# Reshaping a nanobody against a bacterial ankyrin repeat protein

The target is an ankyrin repeat domain-containing protein from bacteria.

Target sequence: MVNREWLDATAAGDTTRVRALLDAGTNIDALDKHGQTALMNAARRGDAELVRLLVDRGANLDHTAKYRLTALMLAVINDRADVVRILVAAGADREMKGSKGHFARTPLQYAEEHGRAHLADILRSGT

Starting binder, a nanobody, with residues numbered sequentially along the chain: EVQLVESGGGVVQPGGSLRLSCVASRITVGTHWMAWYRQTPGNQRDWLATILSEGGTRYADSVKGRFTVSRDNAKNTVYLQMNSLRPEDTALYYCRDVVKNYWGQGTLVTVSS

A model of the two together, with the target as the first chain:
Amino acid sequence: MVNREWLDATAAGDTTRVRALLDAGTNIDALDKHGQTALMNAARRGDAELVRLLVDRGANLDHTAKYRLTALMLAVINDRADVVRILVAAGADREMKGSKGHFARTPLQYAEEHGRAHLADILRSGT
Amino acid sequence: EVQLVESGGGVVQPGGSLRLSCVASRITVGTHWMAWYRQTPGNQRDWLATILSEGGTRYADSVKGRFTVSRDNAKNTVYLQMNSLRPEDTALYYCRDVVKNYWGQGTLVTVSS
Repeated sequence: MVNREWLDATAAGDTTRVRALLDAGTNIDALDKHGQTALMNAARRGDAELVRLLVDRGANLDHTAKYRLTALMLAVINDRADVVRILVAAGADREMKGSKGHFARTPLQYAEEHGRAHLADILRSGT
Repeated sequence: EVQLVESGGGVVQPGGSLRLSCVASRITVGTHWMAWYRQTPGNQRDWLATILSEGGTRYADSVKGRFTVSRDNAKNTVYLQMNSLRPEDTALYYCRDVVKNYWGQGTLVTVSS
């Protein structure tokens, strides 16, 4: 069962509270009711500060949920350039494809097909 | 203004070692994500290694086991220890502050037999 305090703190982007919960032993990779980690949810909404904290504390970068989407892919889909750069510099898998429809692409393919050259540049170079 | 200055590049034979240094000013390397990249002519910069704010390290598969990133907070310096060098490691090597998006000017490493 996912800790409600964890869900509330990570949804709020409350990095002080998140640190305290991690220090107390909360599972950093705990899944919400949609099968998503805090890293995935932070990446989707563009919370770069929380993404950095979670990566610093050893969050699984390559966990997948529905349609085999990763945190990196969620950041690309939602045009979160700062998060894309952070996840690439952290060594996130850039080659994983989603499993269905328009998500059956690598992050780079998705960015190119949706005209997001700025994300494509980050994904090619790792810059 | 922030400056990152790489040094320690040179010519080395295959199997050799080099240690690169990146001295930073106007930022604190001990609290930032610092990374190493390399670039060969005609190609984009490739990510190699990152040292995270809390000391964790990440490596590209191509250098894992051979390269080690570290830092010395007292000297405000990040290092890349490169062992078991191969001709394909020949490149211009860059240090980067990932969060602030600052780059150094690069130091050249040549591995030739």

Every structure and every verdict on binding here was computed; nothing was measured at the bench.

## Round 1: T50S + V99N

We began with two mutations in the binder, T50S in CDR2 and V99N in CDR3. Relative to the parent, here the starting design, the pair was predicted to strongly disfavor complex formation with the target.

In the parent, the side chain of T50 hydrogen-bonded to the backbone of the target's A89, while V99 packed against the target's R52. The variant gave no trustworthy predicted pose, so we had no new contacts to read. Serine keeps threonine's hydroxyl, and the old contacts alone don't explain so large a drop. The parent stayed.

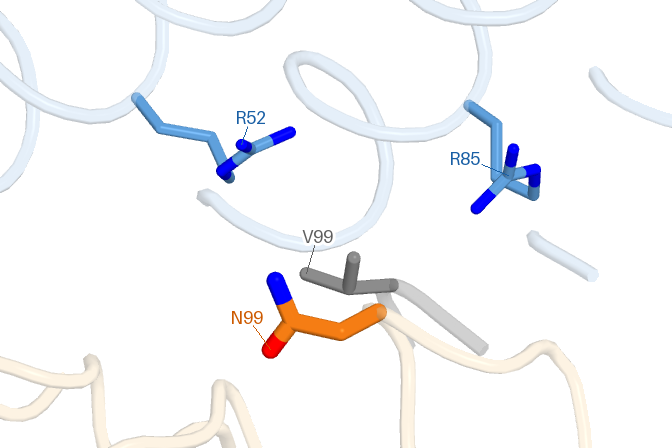
The V99N mutation laid onto the earlier design's pose, near the target's R52 and R85, with the old side chain gray, the new one orange and the target's residues blue. Dashes in these pictures mark polar contacts in a single prediction; the text follows the consensus of the predictions, so the two can differ.

## Round 2: V99D + N101D

Next came two acids in CDR3, V99D and N101D. Our calculations indicated that the pair favored complex formation with the target, a plain gain.

Where V99 had only packed on the target's R52, D99 formed a salt bridge with it. The likely reason is simple charge pairing, acid to base. D101, like N101 before it, made no steady contact with the target, but the two mutations came together, so we couldn't assign the credit. Some contacts were given up, including W47's packing on the target's A89. Both mutations were carried forward.

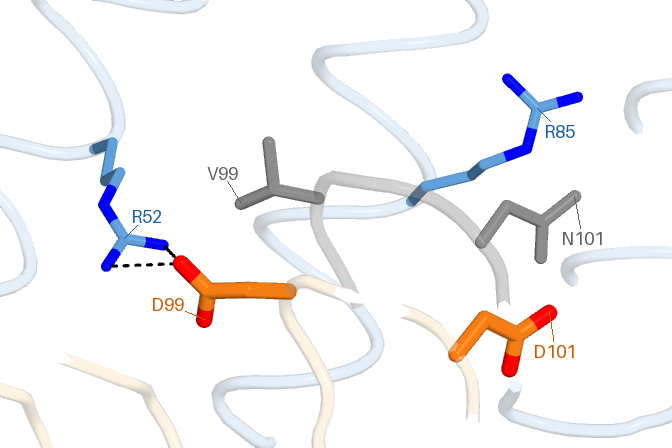
V99D and N101D, with the target's R52 and R85.

## Round 3: T50E + R58A

This round changed two CDR2 positions, T50E and R58A. Carrying both, the complex was predicted to be far less stable than the parent.

R58 had reached the backbone of the target's V55 with a side-chain hydrogen bond and packed on the target's L61. T50 still held the backbone of A89. The variant produced no reliable pose. Alanine is too short and too nonpolar to replace arginine's hydrogen bond, which probably hurt, though T50E may have contributed as well. We kept the parent.

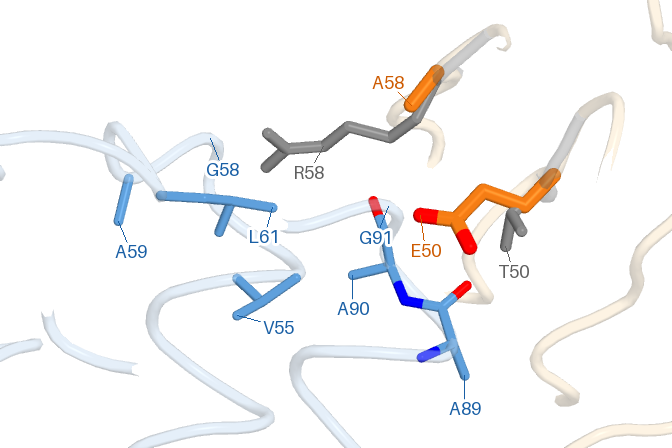
T50E and R58A laid onto the earlier design's pose, with the target's V55, G58, A59, L61, A89, A90 and G91.

## Round 4: L52G

Here we made a single mutation in CDR2, L52G. In this model, it left the binder much better at binding the target.

L52 had packed on the target's V55 and D56. G52 made only slight contact with D56, yet its neighbors gained: the backbones of E54 and G55 now hydrogen-bonded to D56, and E54 also packed on the target's L53. A plausible reading is that removing a bulky greasy side chain let the loop settle closer to the acidic D56. L52G joined the parent.

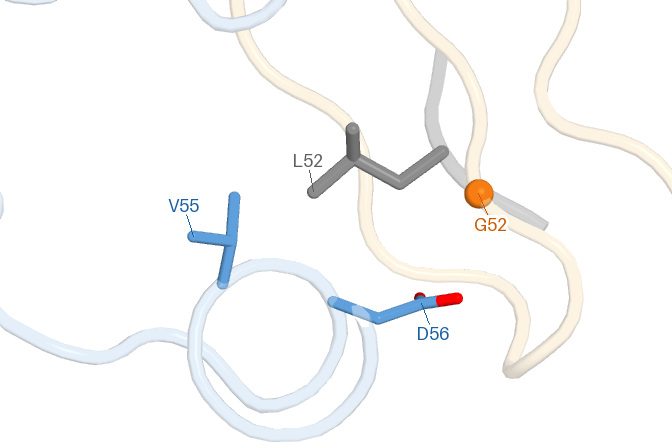
L52G, with the target's V55 and D56.

## Round 5: G52R + D101N

Now position 52 went from glycine to arginine, G52R, alongside D101N in CDR3. Outcome: a large predicted destabilization of the complex with the target.

G52 had only brushed the target's D56, and D101 had no steady target contact. No dependable pose came back. An arginine might have been expected to like an acidic neighbor, but its size may be the problem where glycine had left room. With two mutations, that remains a guess. The parent was unchanged.

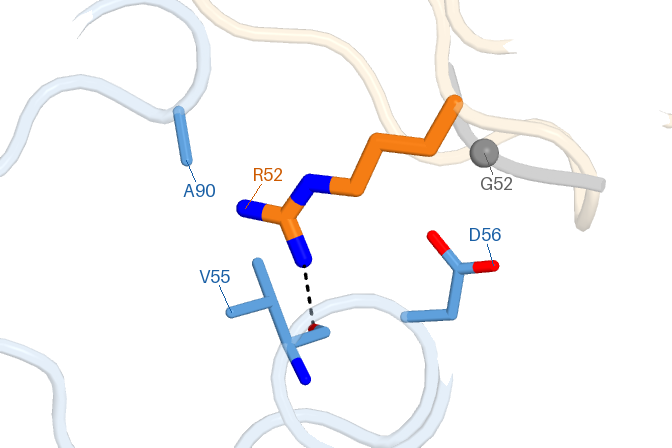
G52R, with the target's V55, D56 and A90.

## Round 6: W33D + G52N

This round paired W33D in CDR1 with G52N in CDR2. When we introduced them, what we saw was much looser predicted binding.

W33 was a broad anchor in the parent. It packed on the target's R52, V55, D56, I86 and A90, and its side chain hydrogen-bonded to D56. The variant had no credible pose. Aspartate is small and charged, so it probably could not replace that wide aromatic surface, though G52N was there too. We went back to the parent.

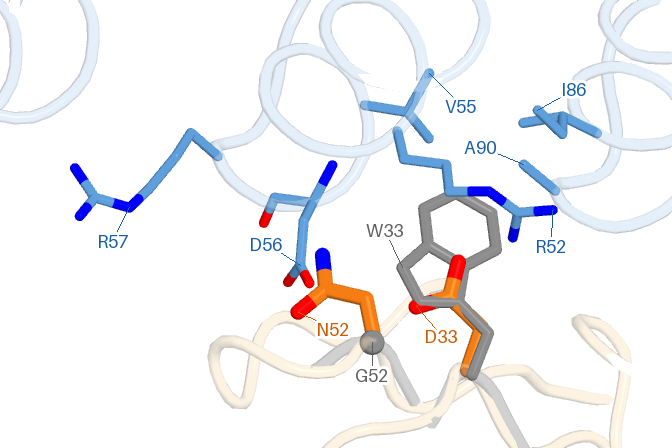
W33D and G52N laid onto the earlier design's pose, with the target's R52, V55, D56, R57, I86 and A90.

## Round 7: T31D

A single CDR1 mutation followed, T31D. Relative to the parent, it was predicted to leave complex formation with the target essentially unaffected.

T31 had no steady contact with the target, and neither did D31. The new negative charge probably sat too far from the target to matter much. With no gain to bank, T31D was not carried forward.

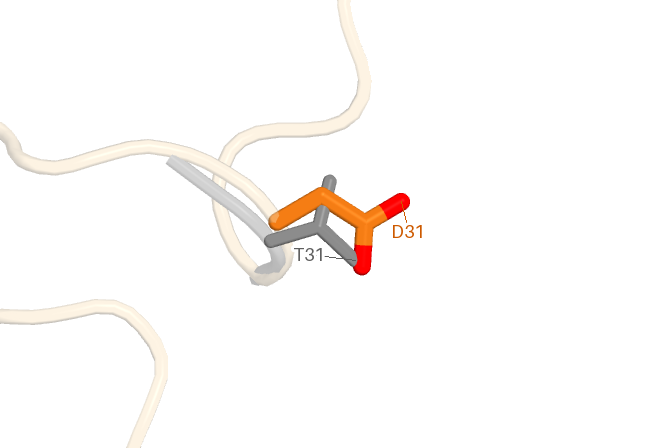
T31D, with no target residue close enough to be drawn.

## Round 8: G52N + E54I

Two CDR2 positions changed, G52N and E54I. Our calculations indicated that the pair was about neutral toward complex formation with the target.

The contacts were reshuffled. E54 had formed salt bridges with the target's R19 and R57, and I54 kept only packing on D56. Meanwhile the side chain of N52 hydrogen-bonded to the backbone of D56, and S53 picked up a hydrogen bond to the target's R52. The new polar contacts may have offset the lost charge pairing. The parent stayed as it was.

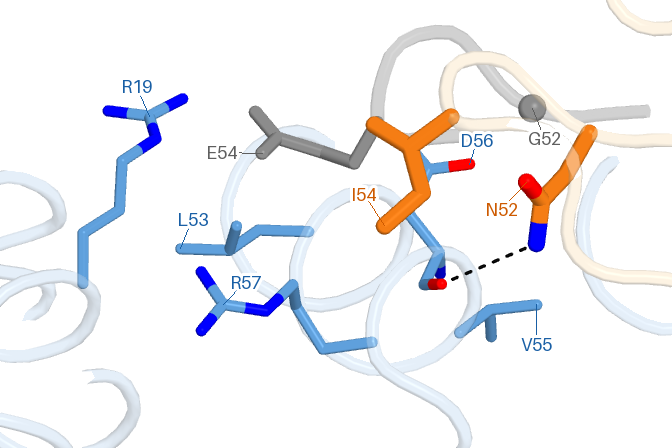
G52N and E54I, with the target's R19, L53, V55, D56 and R57.

## Round 9: E54P + R96Y

We then combined E54P in CDR2 with R96Y in CDR3. Carrying both, the complex was predicted to be far less stable than the parent.

P54 lost the salt bridges to the target's R19 and R57 and only grazed D56. R96 had packed on the target's T127, whereas Y96 touched R85 lightly instead. W33 also lost its hydrogen bond to D56. Proline carries no charge to pair with the two arginines, which probably contributed, but the two mutations can't be separated here. Neither was kept.

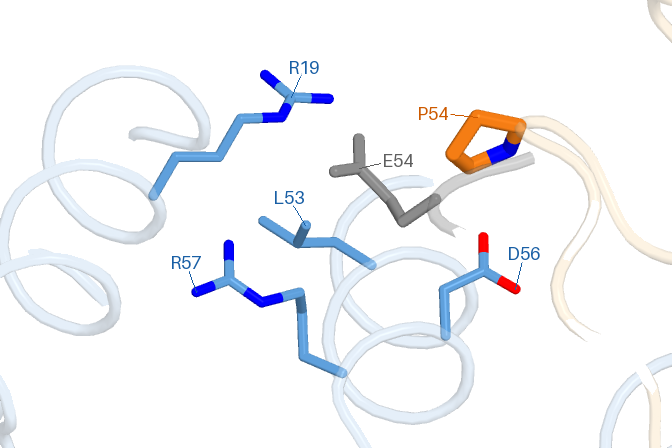
E54P, with the target's R19, L53, D56 and R57.

## Round 10: R96Q

Position 96 was changed again, this time alone, with R96Q. In this model, the mutation left the binder much worse at binding the target.

The packing of R96 on the target's T127 disappeared, and Q96 had only faint contact with R85 and A89. Nearby V98 actually gained contacts, with a backbone hydrogen bond to R85 and packing on I86, but that did not rescue the prediction. Glutamine is shorter than arginine, which may be why it lost T127. R96 remained in the parent.

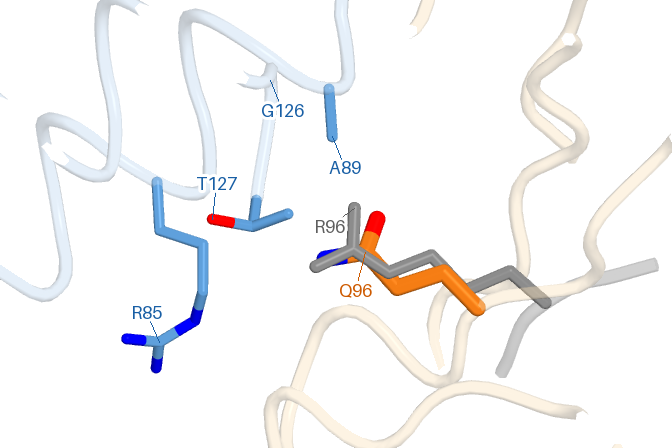
R96Q, with the target's R85, A89, G126 and T127.

## Round 11: S53V + G55T

Back in CDR2, we tried S53V with G55T. Outcome: a plain predicted destabilization of the complex with the target.

S53 had met the target's D56 through both its backbone and its side chain. V53 kept only the backbone hydrogen bond, presumably because valine's side chain has no polar group to offer. T55 lost the backbone hydrogen bond that G55 had made to D56. G56 gained one of its own, which evidently wasn't enough. We can't say which mutation cost more, and the parent held.

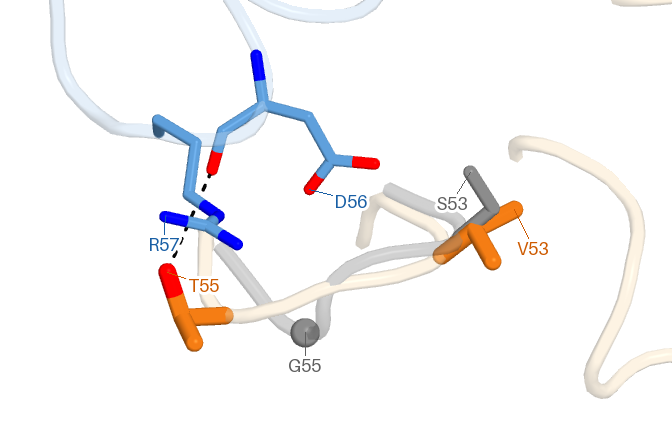
S53V and G55T, with the target's D56 and R57.

## Round 12: T50N + R58W

This round took T50N and R58W, both in CDR2. When we introduced them, what we saw was looser predicted binding, a plain loss.

N50 kept the side-chain hydrogen bond to the backbone of the target's A89. R58 had hydrogen-bonded to the backbones of both V55 and A59. W58 gave those up, made one to the backbone of A90, and packed on V55, D56 and A90. Tryptophan's bulk probably could not stand in fully for arginine's polar reach. The parent was retained.

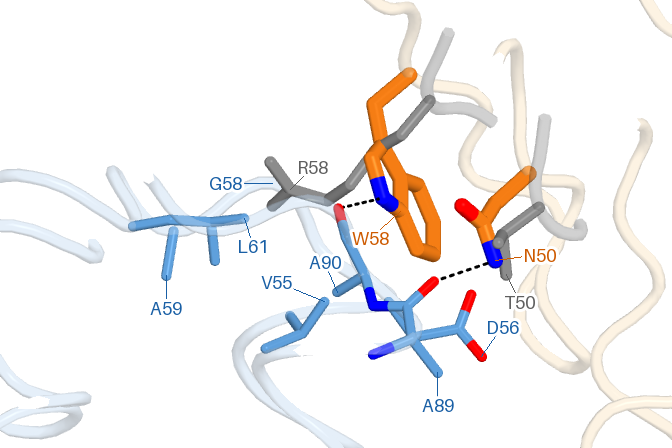
T50N and R58W, with the target's V55, D56, G58, A59, L61, A89 and A90.

## Round 13: T50V + G56N

Another CDR2 pair came next, T50V and G56N. Relative to the parent, the two together were predicted to favor complex formation with the target, a plain improvement.

V50 gave up the hydrogen bond to the backbone of A89 and packed on the target's A90 instead. N56 made only light contact with the target. S53 gained a hydrogen bond to R52, while E54 lost its contacts with L53 and D56 but kept its salt bridges. Valine against alanine is a sensible greasy match, though G56N may share the credit. Both mutations entered the parent.

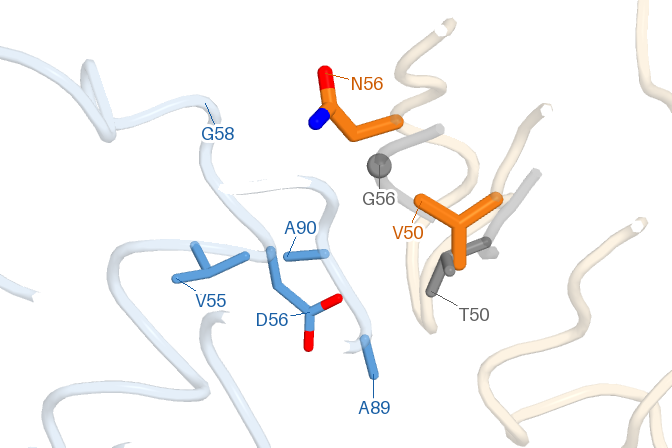
T50V and G56N, with the target's V55, D56, G58, A89 and A90.

## Round 14: E54N

E54N tested position 54 by itself. Our calculations indicated that it strongly disfavored complex formation with the target.

E54 was holding salt bridges to the target's R19 and R57. Asparagine is neutral and cannot form them, and no convincing pose was found. That lost charge is the likely cause, but not a complete account: I54 had also lacked it in round 8, with N52 alongside, and held steady. E54 stayed in the parent.

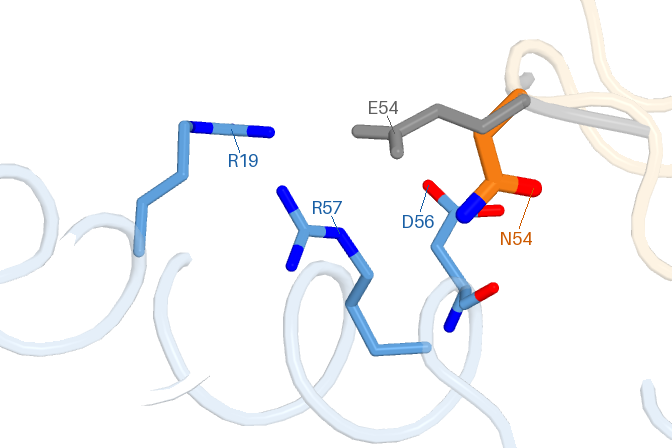
E54N laid onto the earlier design's pose, with the target's R19, D56 and R57.

## Round 15: R58M

Position 58 also got its own test, R58M. Carrying it, the complex was predicted to be far less stable than the parent.

R58 hydrogen-bonded to the backbones of the target's V55 and A59, and packed on L61 and A90. Methionine is long and can pack, but it cannot supply those hydrogen bonds, a likely reason for the drop. The prediction offered no settled pose to check this against. R58 was kept.

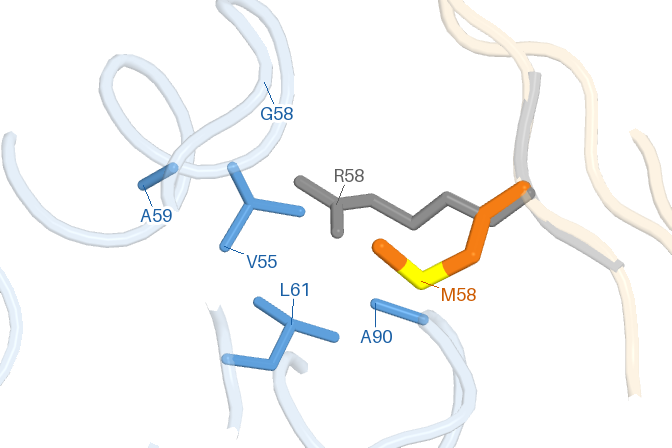
R58M laid onto the earlier design's pose, with the target's V55, G58, A59, L61 and A90.

## Round 16: W33R + D99Y

Here W33R in CDR1 met D99Y in CDR3. In this model, the pair left the binder much worse at binding the target.

The parent's W33 still had its broad packing and its hydrogen bond to D56, and D99 its salt bridge with R52. No usable pose emerged. R33 would bring a positive charge near the target's own R52, which may repel it, while neutral Y99 could no longer offset that charge. The parent survived.

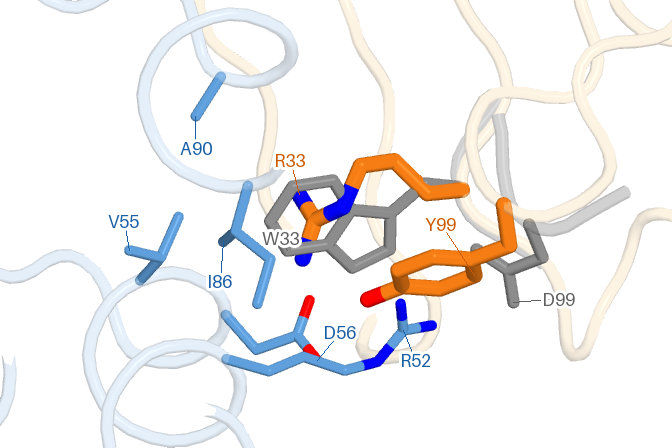
W33R and D99Y laid onto the earlier design's pose, with the target's R52, V55, D56, I86 and A90.

## Round 17: W33L

W33L put a smaller greasy residue at position 33, with nothing else changed. Outcome: a plain predicted destabilization of the complex with the target.

L33 packed only on the target's R52, losing V55, D56, I86 and A90 as well as the hydrogen bond to D56. Neighbors slipped too: S53 lost its hydrogen bond to R52, and E54 its salt bridge with R19. Leucine is greasy but smaller than tryptophan, so it probably covers too little. W33 stayed.

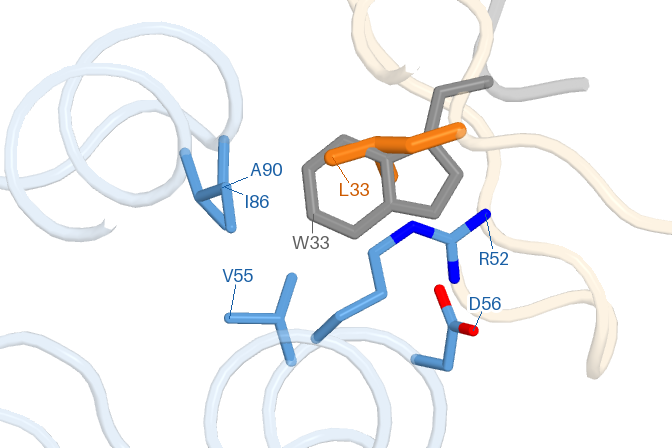
W33L, with the target's R52, V55, D56, I86 and A90.

## Round 18: W33R + D99N

W33R returned, this time with D99N. When we introduced the pair, what we saw was much looser predicted binding.

Once more there was no dependable pose, so we could only reason from what the parent had: W33's wide packing and D99's salt bridge with the target's R52. Asparagine is close to aspartate in size but has no charge, so that salt bridge could not form. How much each mutation cost is unresolved. The parent stood.

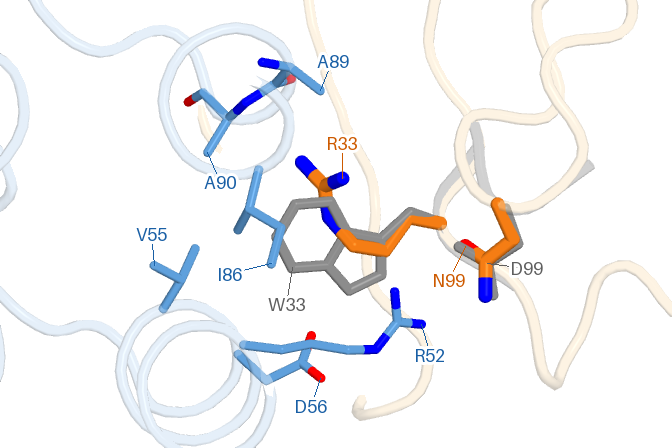
W33R and D99N laid onto the earlier design's pose, with the target's R52, V55, D56, I86, A89 and A90.

## Where the design ended up

The overall best was the parent set in round 13, carrying T50V + L52G + G56N + V99D + N101D. It was predicted to bind far better than the starting design.

Final sequence: EVQLVESGGGVVQPGGSLRLSCVASRITVGTHWMAWYRQTPGNQRDWLAVIGSEGNTRYADSVKGRFTVSRDNAKNTVYLQMNSLRPEDTALYYCRDVDKDYWGQGTLVTVSS

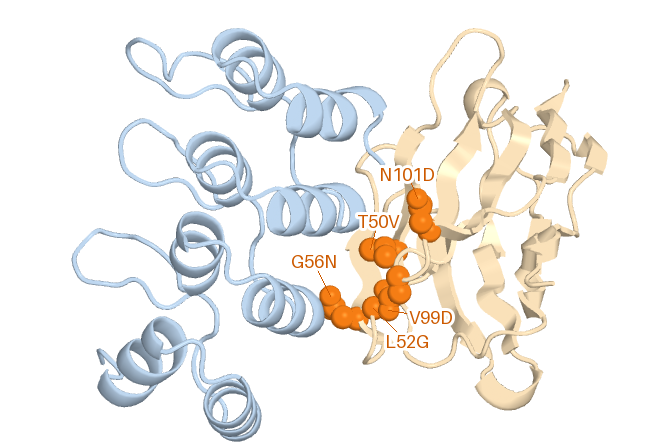
The whole final complex, with the target pale blue, the binder pale orange, and the side chains that differ from the start as orange spheres.

## What this target wants from a binder

The predictions favor a broad aromatic at position 33. W33 spans the target's R52, V55, D56, I86 and A90, and leucine alone was worse there. Aspartate and arginine also fared badly, though always with a partner mutation.

Position 58 favors arginine, whose side chain reaches the backbones of V55 and A59. Methionine alone lost heavily, and the alanine and tryptophan pairs lost too. Position 96 also favors arginine, which packs on T127; glutamine alone was much worse.

Position 54 favors glutamate, facing the target's R19 and R57. Asparagine alone was much worse, but isoleucine held steady beside N52, so the charge is not an absolute requirement.

At position 52, small is the safer choice. Glycine in place of leucine gave a large predicted gain by itself, and asparagine was tolerated in one pairing, while the arginine pair failed. Beside it, S53 is worth keeping for its polar contacts with R52 and D56, although its one replacement came with G55T.

Two preferences are less certain. An acid at position 99 suits the target's R52, and a small greasy valine at position 50 suits A90, but neither was tested alone.

What to avoid, then, is trimming W33, replacing the arginines at 58 and 96 with neutral residues, or putting bulk at position 52. Position 31, which doesn't touch the target, seems to offer little either way.